# Nanobody variants against a bacterial hemerythrin-like metal-binding protein

The target is a bacterial hemerythrin-like metal-binding protein.

Target sequence: MSSKLNLIGFTEEYLLDIPEIDEQHKRFFDLLAKIGDAAPDLYKVLDDDEVDAVVDVLDELRDYAMLHFRTEEAYMREVDYPGIAKQKSEHNRFMTDVIRMEAEFMNGSAIPAIKIRNFMHDWYREHILELDKPFSLFYKEKTG

Starting nanobody, numbered sequentially: EVQLVESGGGLVQAGGSLRLSCVASGITLEKQLMAWYRQPPGNERDWVATIIGGKTQYADSVKGRFTVSRDNAKNTLYLQMNSLEPEDTATYYCWDVGDEIWGQGTLVTVSS

This is the structural model for those sequences.
């Protein structure tokens, strides 16, 4: 029984075979791993400098997510993908959830940084496997 | 307690401009993570822009047309909306994210 743990890293199961999107997915997981660099013990109450460093990485992640969602939606528009409305809704909800969690983290650390990292990881994994994969099949059929 | 009051909405022709205001009481806006959201008729609230400190972020659909700013002396958040399109029709809300406080909203209608 194999229980494979690539908790933070990009794996080949995430490949859509749309190179620009695949590279952006890889970059996102690389950025996500940087949260550990900003605060080596994400389970502890962080000091002000560590909080600032984590917030800087989270801001970079949100900026990158915006770029990535813009890219995905552009590919969907190119082929008139019927699922684009659901994709936009999921992207909007992700941004809102991360904004809320960041505020809670900054205001006395009502949640630990590890919780934000795990949320982003799990959301991206599920989003890629359940929403982006079907899109990639549609995209290849229309363009290929 | 914390209160946010939006104003400045109204009817405007496509291509026009509006400036929305969000006046805060009970908190100092300067250090808060603040956001603008909009709710088109019959839809969920969509993120528009975020501001914290001197950093701003914008949804792709409004980037280059909308500018969020803050006047700390007046404890007021602004959303300058230029080159308005009918798709910008929505009720606009400001959100004090840390306190989970929303304003009442201000309606913007963009006619074609």
């Amino acid at each position: 029984m194999s229980s494979k743990l690539n908790l933070i890293g990009f794996t080949e199961e995430y490949l859509l075979d749309i190179p620009e999107i695949d590279e952006q997915h890889k970059r996102f997981f690389d950025l996500l791993a940087k949260i550990g660099d900003a605060a080596p013990d994400l389970y502890k109450v962080l000091d002000d400098d560590e909080v600032d460093a984590v917030v800087d990485v989270l801001d970079e992640l949100r900026d990158y997510a915006m770029l990535h969602f813009r890219t995905e939606e552009a590919y969907m528009r190119e082929v008139d993908y019927p699922g684009i409305a659901k994709q936009k809704s999921e992207h909007n909800r992700f941004m809102t959830d991360v904004i809320r969690m960041e505020a809670e983290f900054m205001n006395g650390s009502a949640i630990p940084a590890i919780k934000i990292r795990n949320f982003m990881h799990d959301w991206y994994r599920e989003h890629i496997l359940e929403l982006d994969k079907p899109f990639s099949l549609f995209y290849k059929e229309k363009t290929g | 307690e914390v209160q946010l009051v939006e104003s400045g909405g109204g009817l405007v022709q496509a291509g026009g401009s509006l400036r929305l205001s969000c006046v805060a009481s009970g908190i100092t806006l300067e250090k808060q993570l603040m956001a603008w959201y909009r709710q088109p008729p019959g839809n969920e609230r969509d993120w528009v822009a975020t501001i914290i400190g001197g950093k701003t972020q914008y949804a792709d659909s409004v980037k280059g047309r909308f500018t969020v700013s803050r006047d700390n002396a007046k404890n007021t958040l602004y959303l300058q909306m230029n080159s308005l399109e009918p798709e910008d029709t929505a009720t606009y809300y400001c959100w004090d994210v840390g306190d989970e406080i929303w304003g009442q909203g201000t309606l913007v209608t963009v006619s074609s």

All structures, and the effect of every change, are computed rather than measured.

## 1. Glu100→Asp

Binder Glu100, in CDR3, packs against and forms a salt bridge with target Arg100, but lies near the like-charged target Glu104. After the change, the binder is predicted to gain affinity, and it becomes the reference, the best design so far and the base for further changes. Asp100 keeps the salt bridge, and its shorter side chain probably eases repulsion from Glu104.

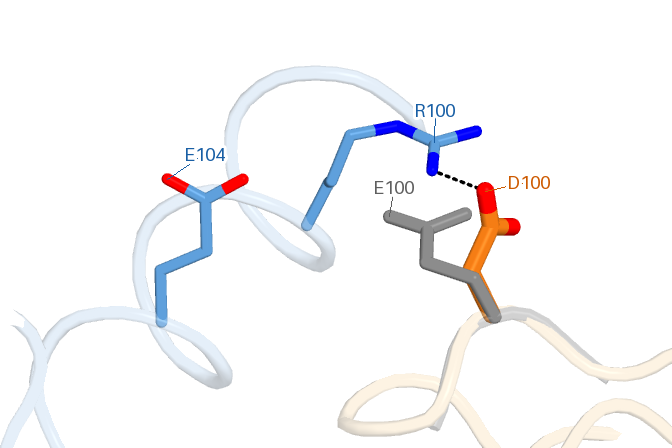
Glu100→Asp beside target Arg100 and Glu104, with the old side chain gray, the new one orange and target residues blue. The close-ups each come from a single predicted structure, whose polar contacts are dashed; the discussion ignores those that don't recur across predictions.

## 2. Lys55→Thr

In the reference, Lys55 of CDR2 only grazes target Asp59. Given threonine here, the variant is expected to fall far short of the reference in binding. It cannot be placed reliably on the target. Lysine's charge may attract this acidic patch even without close contact.

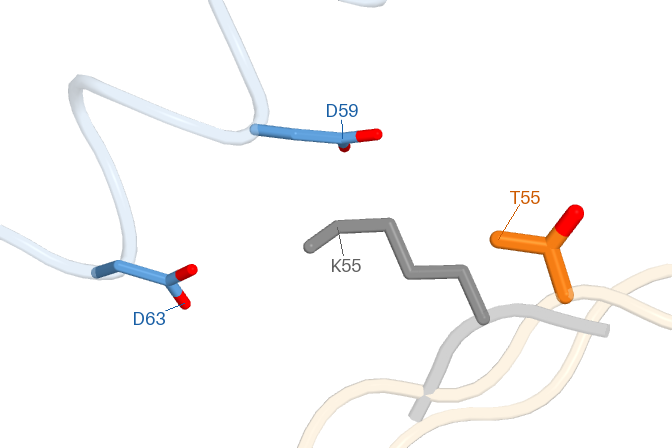
Lys55→Thr with target Asp59 and Asp63.

## 3. Val97→Leu

Val97 of CDR3 rests on target Ile99 and Ala103. The model suggests that leucine leaves affinity far lower than before. No dependable binding orientation emerges. Both residues are hydrophobic, so shape is the likely cause: leucine branches farther from the backbone.

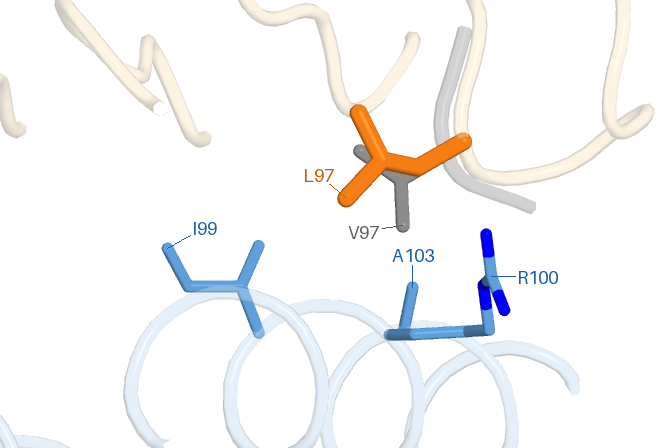
Val97→Leu with target Ile99, Arg100 and Ala103.

## 4. Gly98→Asp

Gly98 of CDR3 lightly contacts target Ala103 and Asn107. Aspartate seems to hurt predicted binding severely. The variant's placement is uncertain, though an added negative charge in the region of target Glu104 could be unfavorable.

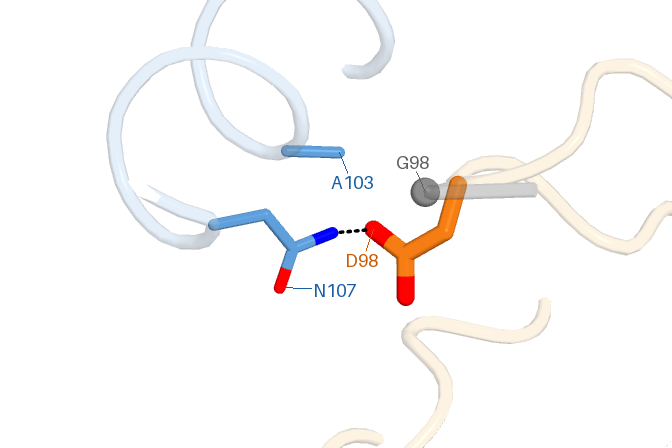
Gly98→Asp with target Ala103 and Asn107.

## 5. Gln57→Lys

Gln57 of CDR2 lies against target Arg62 and Asp63, hydrogen-bonding to both and to the backbone of Asp59. With lysine in place, the binder is predicted to outperform the reference, and the change is kept. Lys57 packs along Asp59 and Arg62 and forms a salt bridge with Asp63, suggesting that a positive charge suits these aspartates. Binder Leu33 also trades target Glu102 for Ile99.

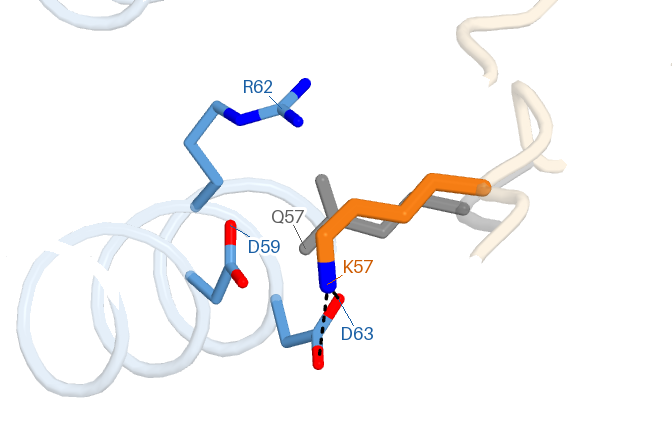
Gln57→Lys with target Asp59, Arg62 and Asp63.

## 6. Ile52→Val

Ile52 of CDR2 sits against target Met106. After the change to valine, computed affinity rises, and the variant becomes the reference. The binder shifts: Val52 meets target Ala103, Met106 and Asn107, while binder Leu33 leaves target Ile99 for Glu104 and Asn107. Framework hydrogen bonds to target Ser89 and Asn92 are lost, although binder Glu44 now rests on Asn92. The smaller side chain may let the loops settle better against this helix.

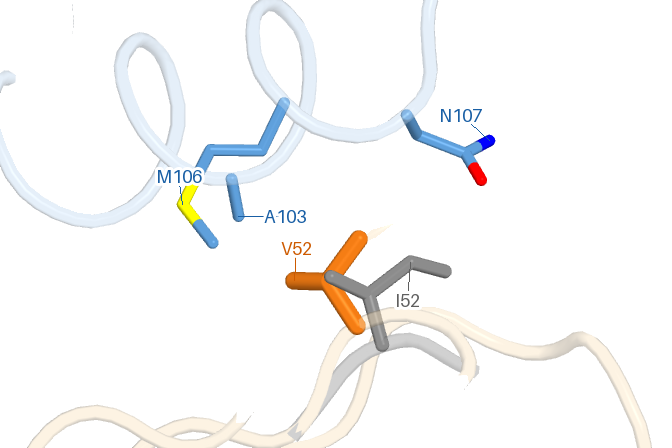
Ile52→Val with target Ala103, Met106 and Asn107, the old binder overlaid on the new pose.

## 7. Val97→Ile/Gly98→Thr

In CDR3, Val97 now leans on target Arg100, and Gly98 has no consistent partner. The model suggests that the pair raises affinity, and both changes carry forward. Ile97 still meets Arg100 and Thr98 makes no lasting contact, so the contacts neither explain the gain nor assign it to one change.

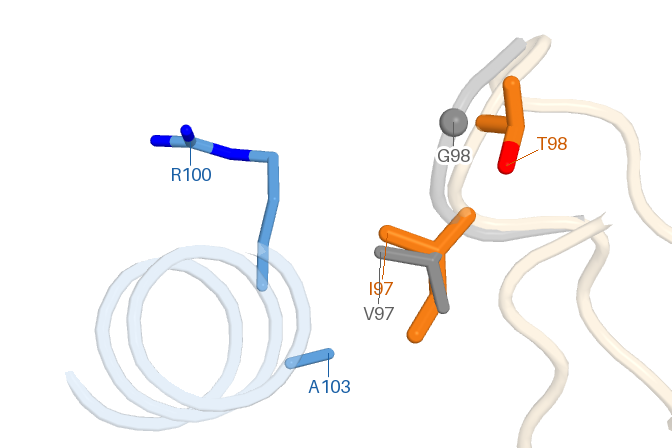
Val97→Ile/Gly98→Thr with target Arg100 and Ala103.

## 8. Leu33→Met/Thr50→Tyr

Leu33 of CDR1 covers target Ala103, Glu104 and Asn107, while Thr50 of CDR2 brushes target Ile99 and Ala103. Together the changes appear to weaken modelled binding and are dropped. Met33 keeps leucine's partners, and Tyr50 packs against target Ile99, Glu102 and Met106, hydrogen-bonding to Glu102. These added contacts do not account for the loss, which could come from either change.

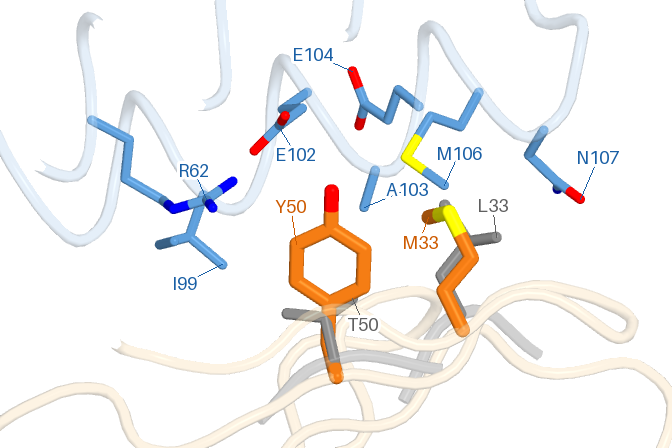
Leu33→Met/Thr50→Tyr with target residues including Ile99, Glu102, Ala103 and Met106.

## 9. Leu33→Gly

This change removes the binder side chain that lies over target Ala103, Glu104 and Asn107. With glycine in place, the binder is predicted to underperform the reference. Gly33 makes no stable contact. Binder Lys55 gains a salt bridge to target Asp52 and binder Ile97 reaches Ala103, but these apparently cannot replace leucine's packing.

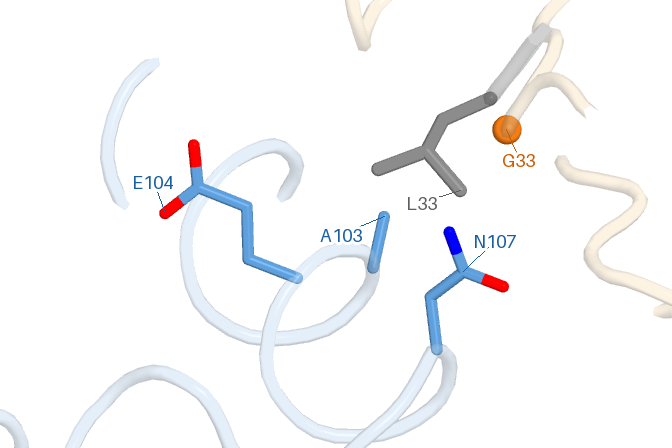
Leu33→Gly with target Ala103, Glu104 and Asn107.

## 10. Ile97→Ser

Binder Ile97 packs against target Arg100. Given serine, the variant is expected to bind far more weakly than the reference. Ser97 scarcely reaches Arg100, although a salt bridge appears between binder Lys63 and target Asp63. A small polar residue probably cannot cover the hydrocarbon part of the arginine.

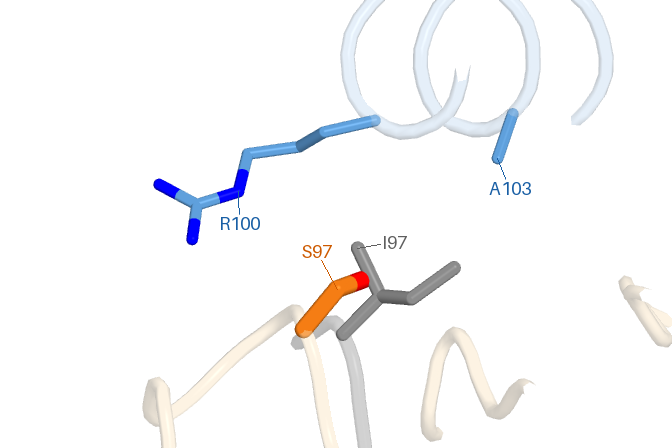
Ile97→Ser with target Arg100 and Ala103.

## 11. Trp95→Asp

Trp95 of CDR3 spans target Thr96, Ile99 and Arg100. The model suggests that aspartate leaves affinity lower than before. Asp95 has no steady partner, and binder Tyr37 loses its hydrogen bond to Thr96. The broad indole ring likely supplies packing that a short acid cannot.

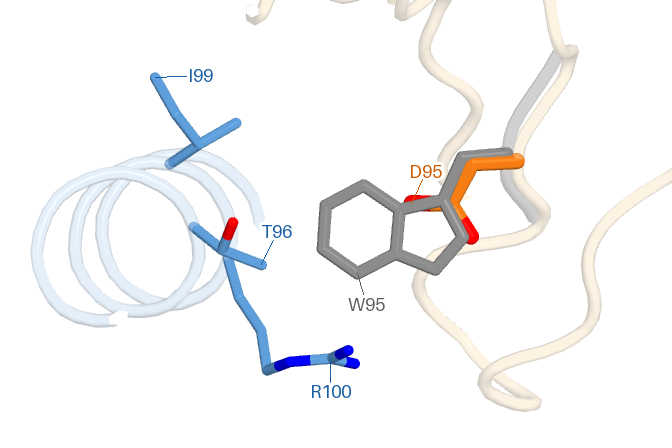
Trp95→Asp with target Thr96, Ile99 and Arg100.

## 12. Trp95→Arg

Here arginine replaces the same binder ring over target Thr96, Ile99 and Arg100. The change seems to hurt predicted binding greatly. Arg95 hydrogen-bonds to Thr96, while binder Tyr37 no longer does, and binder Leu33 moves from target Glu104 and Asn107 to Arg100. New framework salt bridges to target Arg70 and Lys88 apparently do not offset the missing aromatic surface.

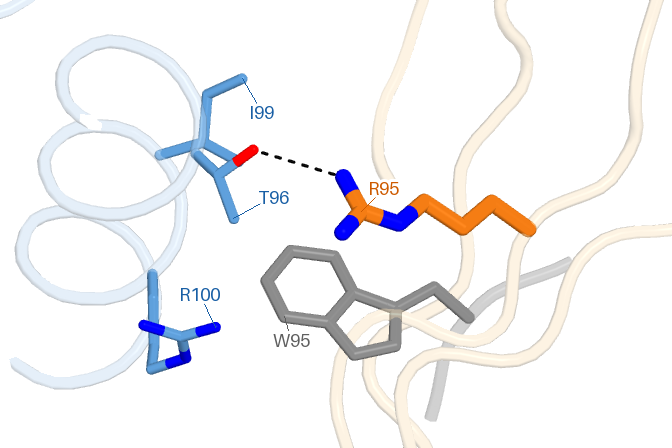
Trp95→Arg with target Thr96, Ile99 and Arg100.

## 13. Thr50→His/Lys57→Asn

Binder Thr50 skims target Ile99 and Ala103, while binder Lys57 now lies along target Asp59 and Met106, forming a salt bridge with Asp59. With both changes in place, the binder is predicted to trail the reference by a wide margin. His50 hardly meets target Arg62 and Glu102, and Asn57 only hydrogen-bonds to Asp59. Losing lysine's charge and reach is a plausible cause, but neither change is tested alone.

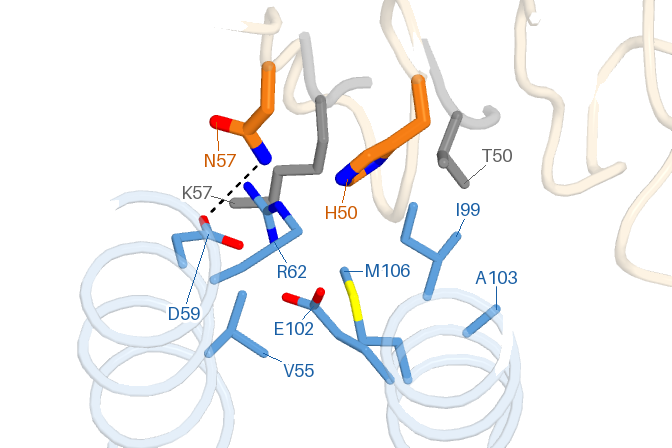
Thr50→His/Lys57→Asn with target residues including Asp59, Arg62, Glu102 and Met106.

## 14. Leu33→Tyr/Tyr58→Phe

Binder Leu33 contacts target Ala103, Glu104 and Asn107, and Tyr58 of CDR2 just reaches target Arg62. After these changes, the binder shows a large loss in computed affinity. Tyr33 exchanges Glu104 for target Met106, and Phe58 grazes target Met66. Binder Lys55 and Glu44 lose their packing with target Met106 and Asn92, respectively. The bulkier ring at 33 may disturb the fit, though its effect is not isolated.

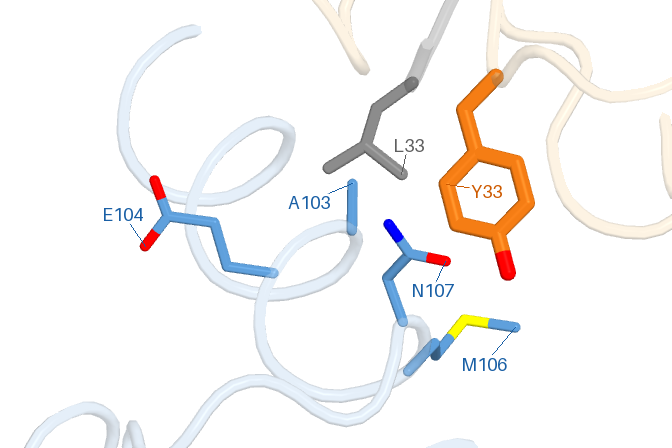
Leu33→Tyr with target Ala103, Glu104, Met106 and Asn107.

## 15. Ala59→Gly

Ala59 of CDR2 makes marginal contact with target Met66. Given glycine, the variant is expected to bind about as well as the reference, which stays unchanged. Gly59 has no persistent contact, suggesting that the methyl group contributes little.

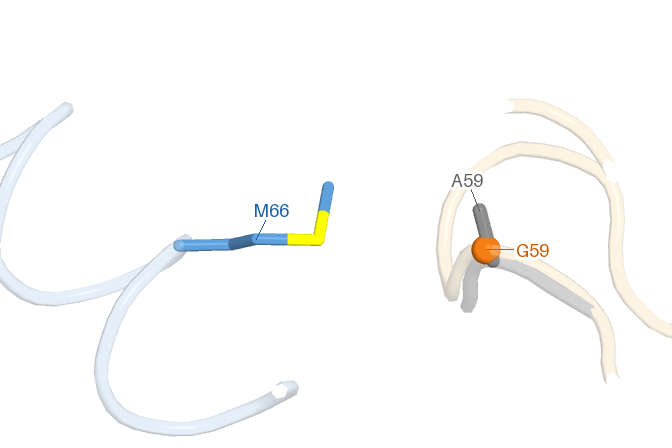
Ala59→Gly with target Met66.

## 16. Lys57→Arg

Binder Lys57 forms a salt bridge with target Asp59 and packs against both it and Met106. The model suggests that arginine leaves affinity far lower. Arg57 keeps the salt bridge and the Met106 contact, losing only the packing against Asp59. Its wider tip may fit poorly, but the contacts do not explain so large a drop.

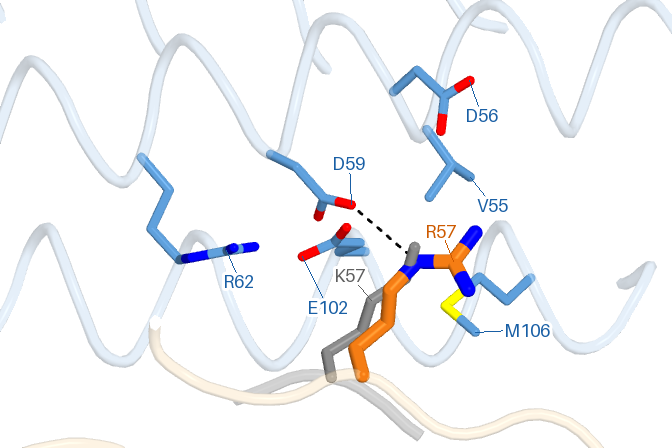
Lys57→Arg with target residues including Asp59, Arg62 and Met106.

## 17. Leu33→Phe/Val52→Met

Binder Leu33 and Val52 share target Ala103 and Asn107, and also touch target Glu104 and Met106, respectively. The pair seems to hurt modelled binding and is not kept. The binder shifts, placing Phe33 on target Ala103, Met106 and Asn107, and Met52 on target Glu102, Ala103 and Met106. Binder Trp47 loses target Arg62, and binder Lys55 loses Met106, while framework hydrogen bonds form to target Ser89 and Asn92. The combined bulk may force a less favorable fit.

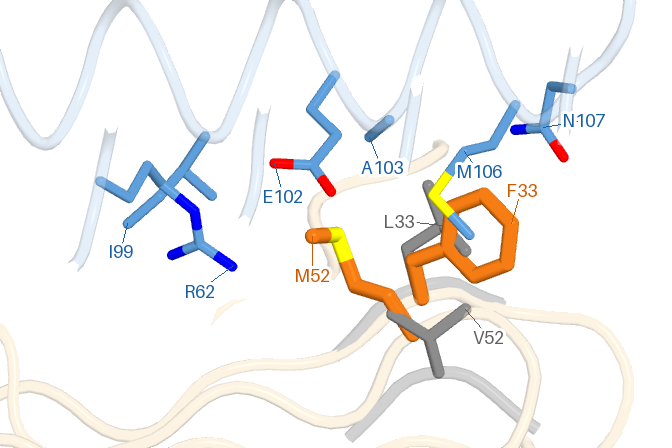
Leu33→Phe/Val52→Met with target residues including Glu102, Ala103, Met106 and Asn107, the old binder overlaid on the new pose.

## Final design and what the target favors

The best design comes from trial 7 and carries Ile52→Val/Gln57→Lys/Val97→Ile/Gly98→Thr/Glu100→Asp. It is predicted to bind far better than the starting nanobody, with a confidently modelled interface.

Final sequence: EVQLVESGGGLVQAGGSLRLSCVASGITLEKQLMAWYRQPPGNERDWVATIVGGKTKYADSVKGRFTVSRDNAKNTLYLQMNSLEPEDTATYYCWDITDDIWGQGTLVTVSS

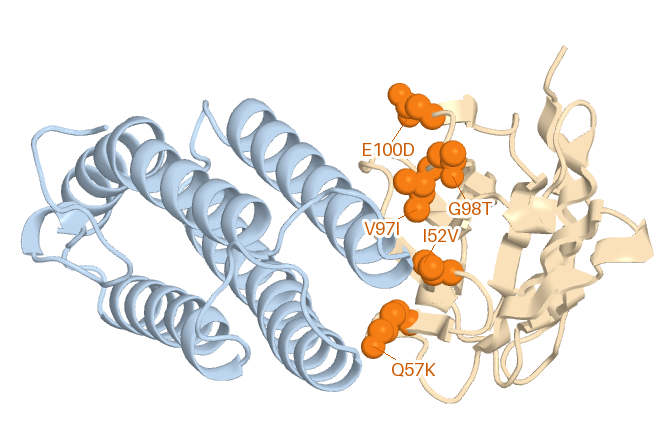
The final complex, with the target pale blue, the binder pale orange and the changed side chains as orange spheres.

The predictions favor well-fitted hydrophobic side chains along the target helix from Thr96 to Asn107. On the binder, these are tryptophan at 95, a nonpolar residue branched near the backbone at 97, leucine at 33 and a compact valine at 52. In the framework, Tyr37 hydrogen-bonds to target Thr96 and Trp47 covers target Arg62 and Ile99, though neither is varied.

They also favor lysine at binder positions 55 and 57, near the acidic patch around target Asp59, and aspartate over glutamate at binder position 100. Threonine at 98 is supported only alongside Ile97.

The predictions disfavor charged residues at binder position 95, leucine or serine at 97, aspartate at 98, glycine at 33 and even the conservative arginine at 57. Larger residues at 33, 50 and 52 also fare poorly, although they are tested only in paired changes. Extra contacts alone do not ensure higher predicted affinity.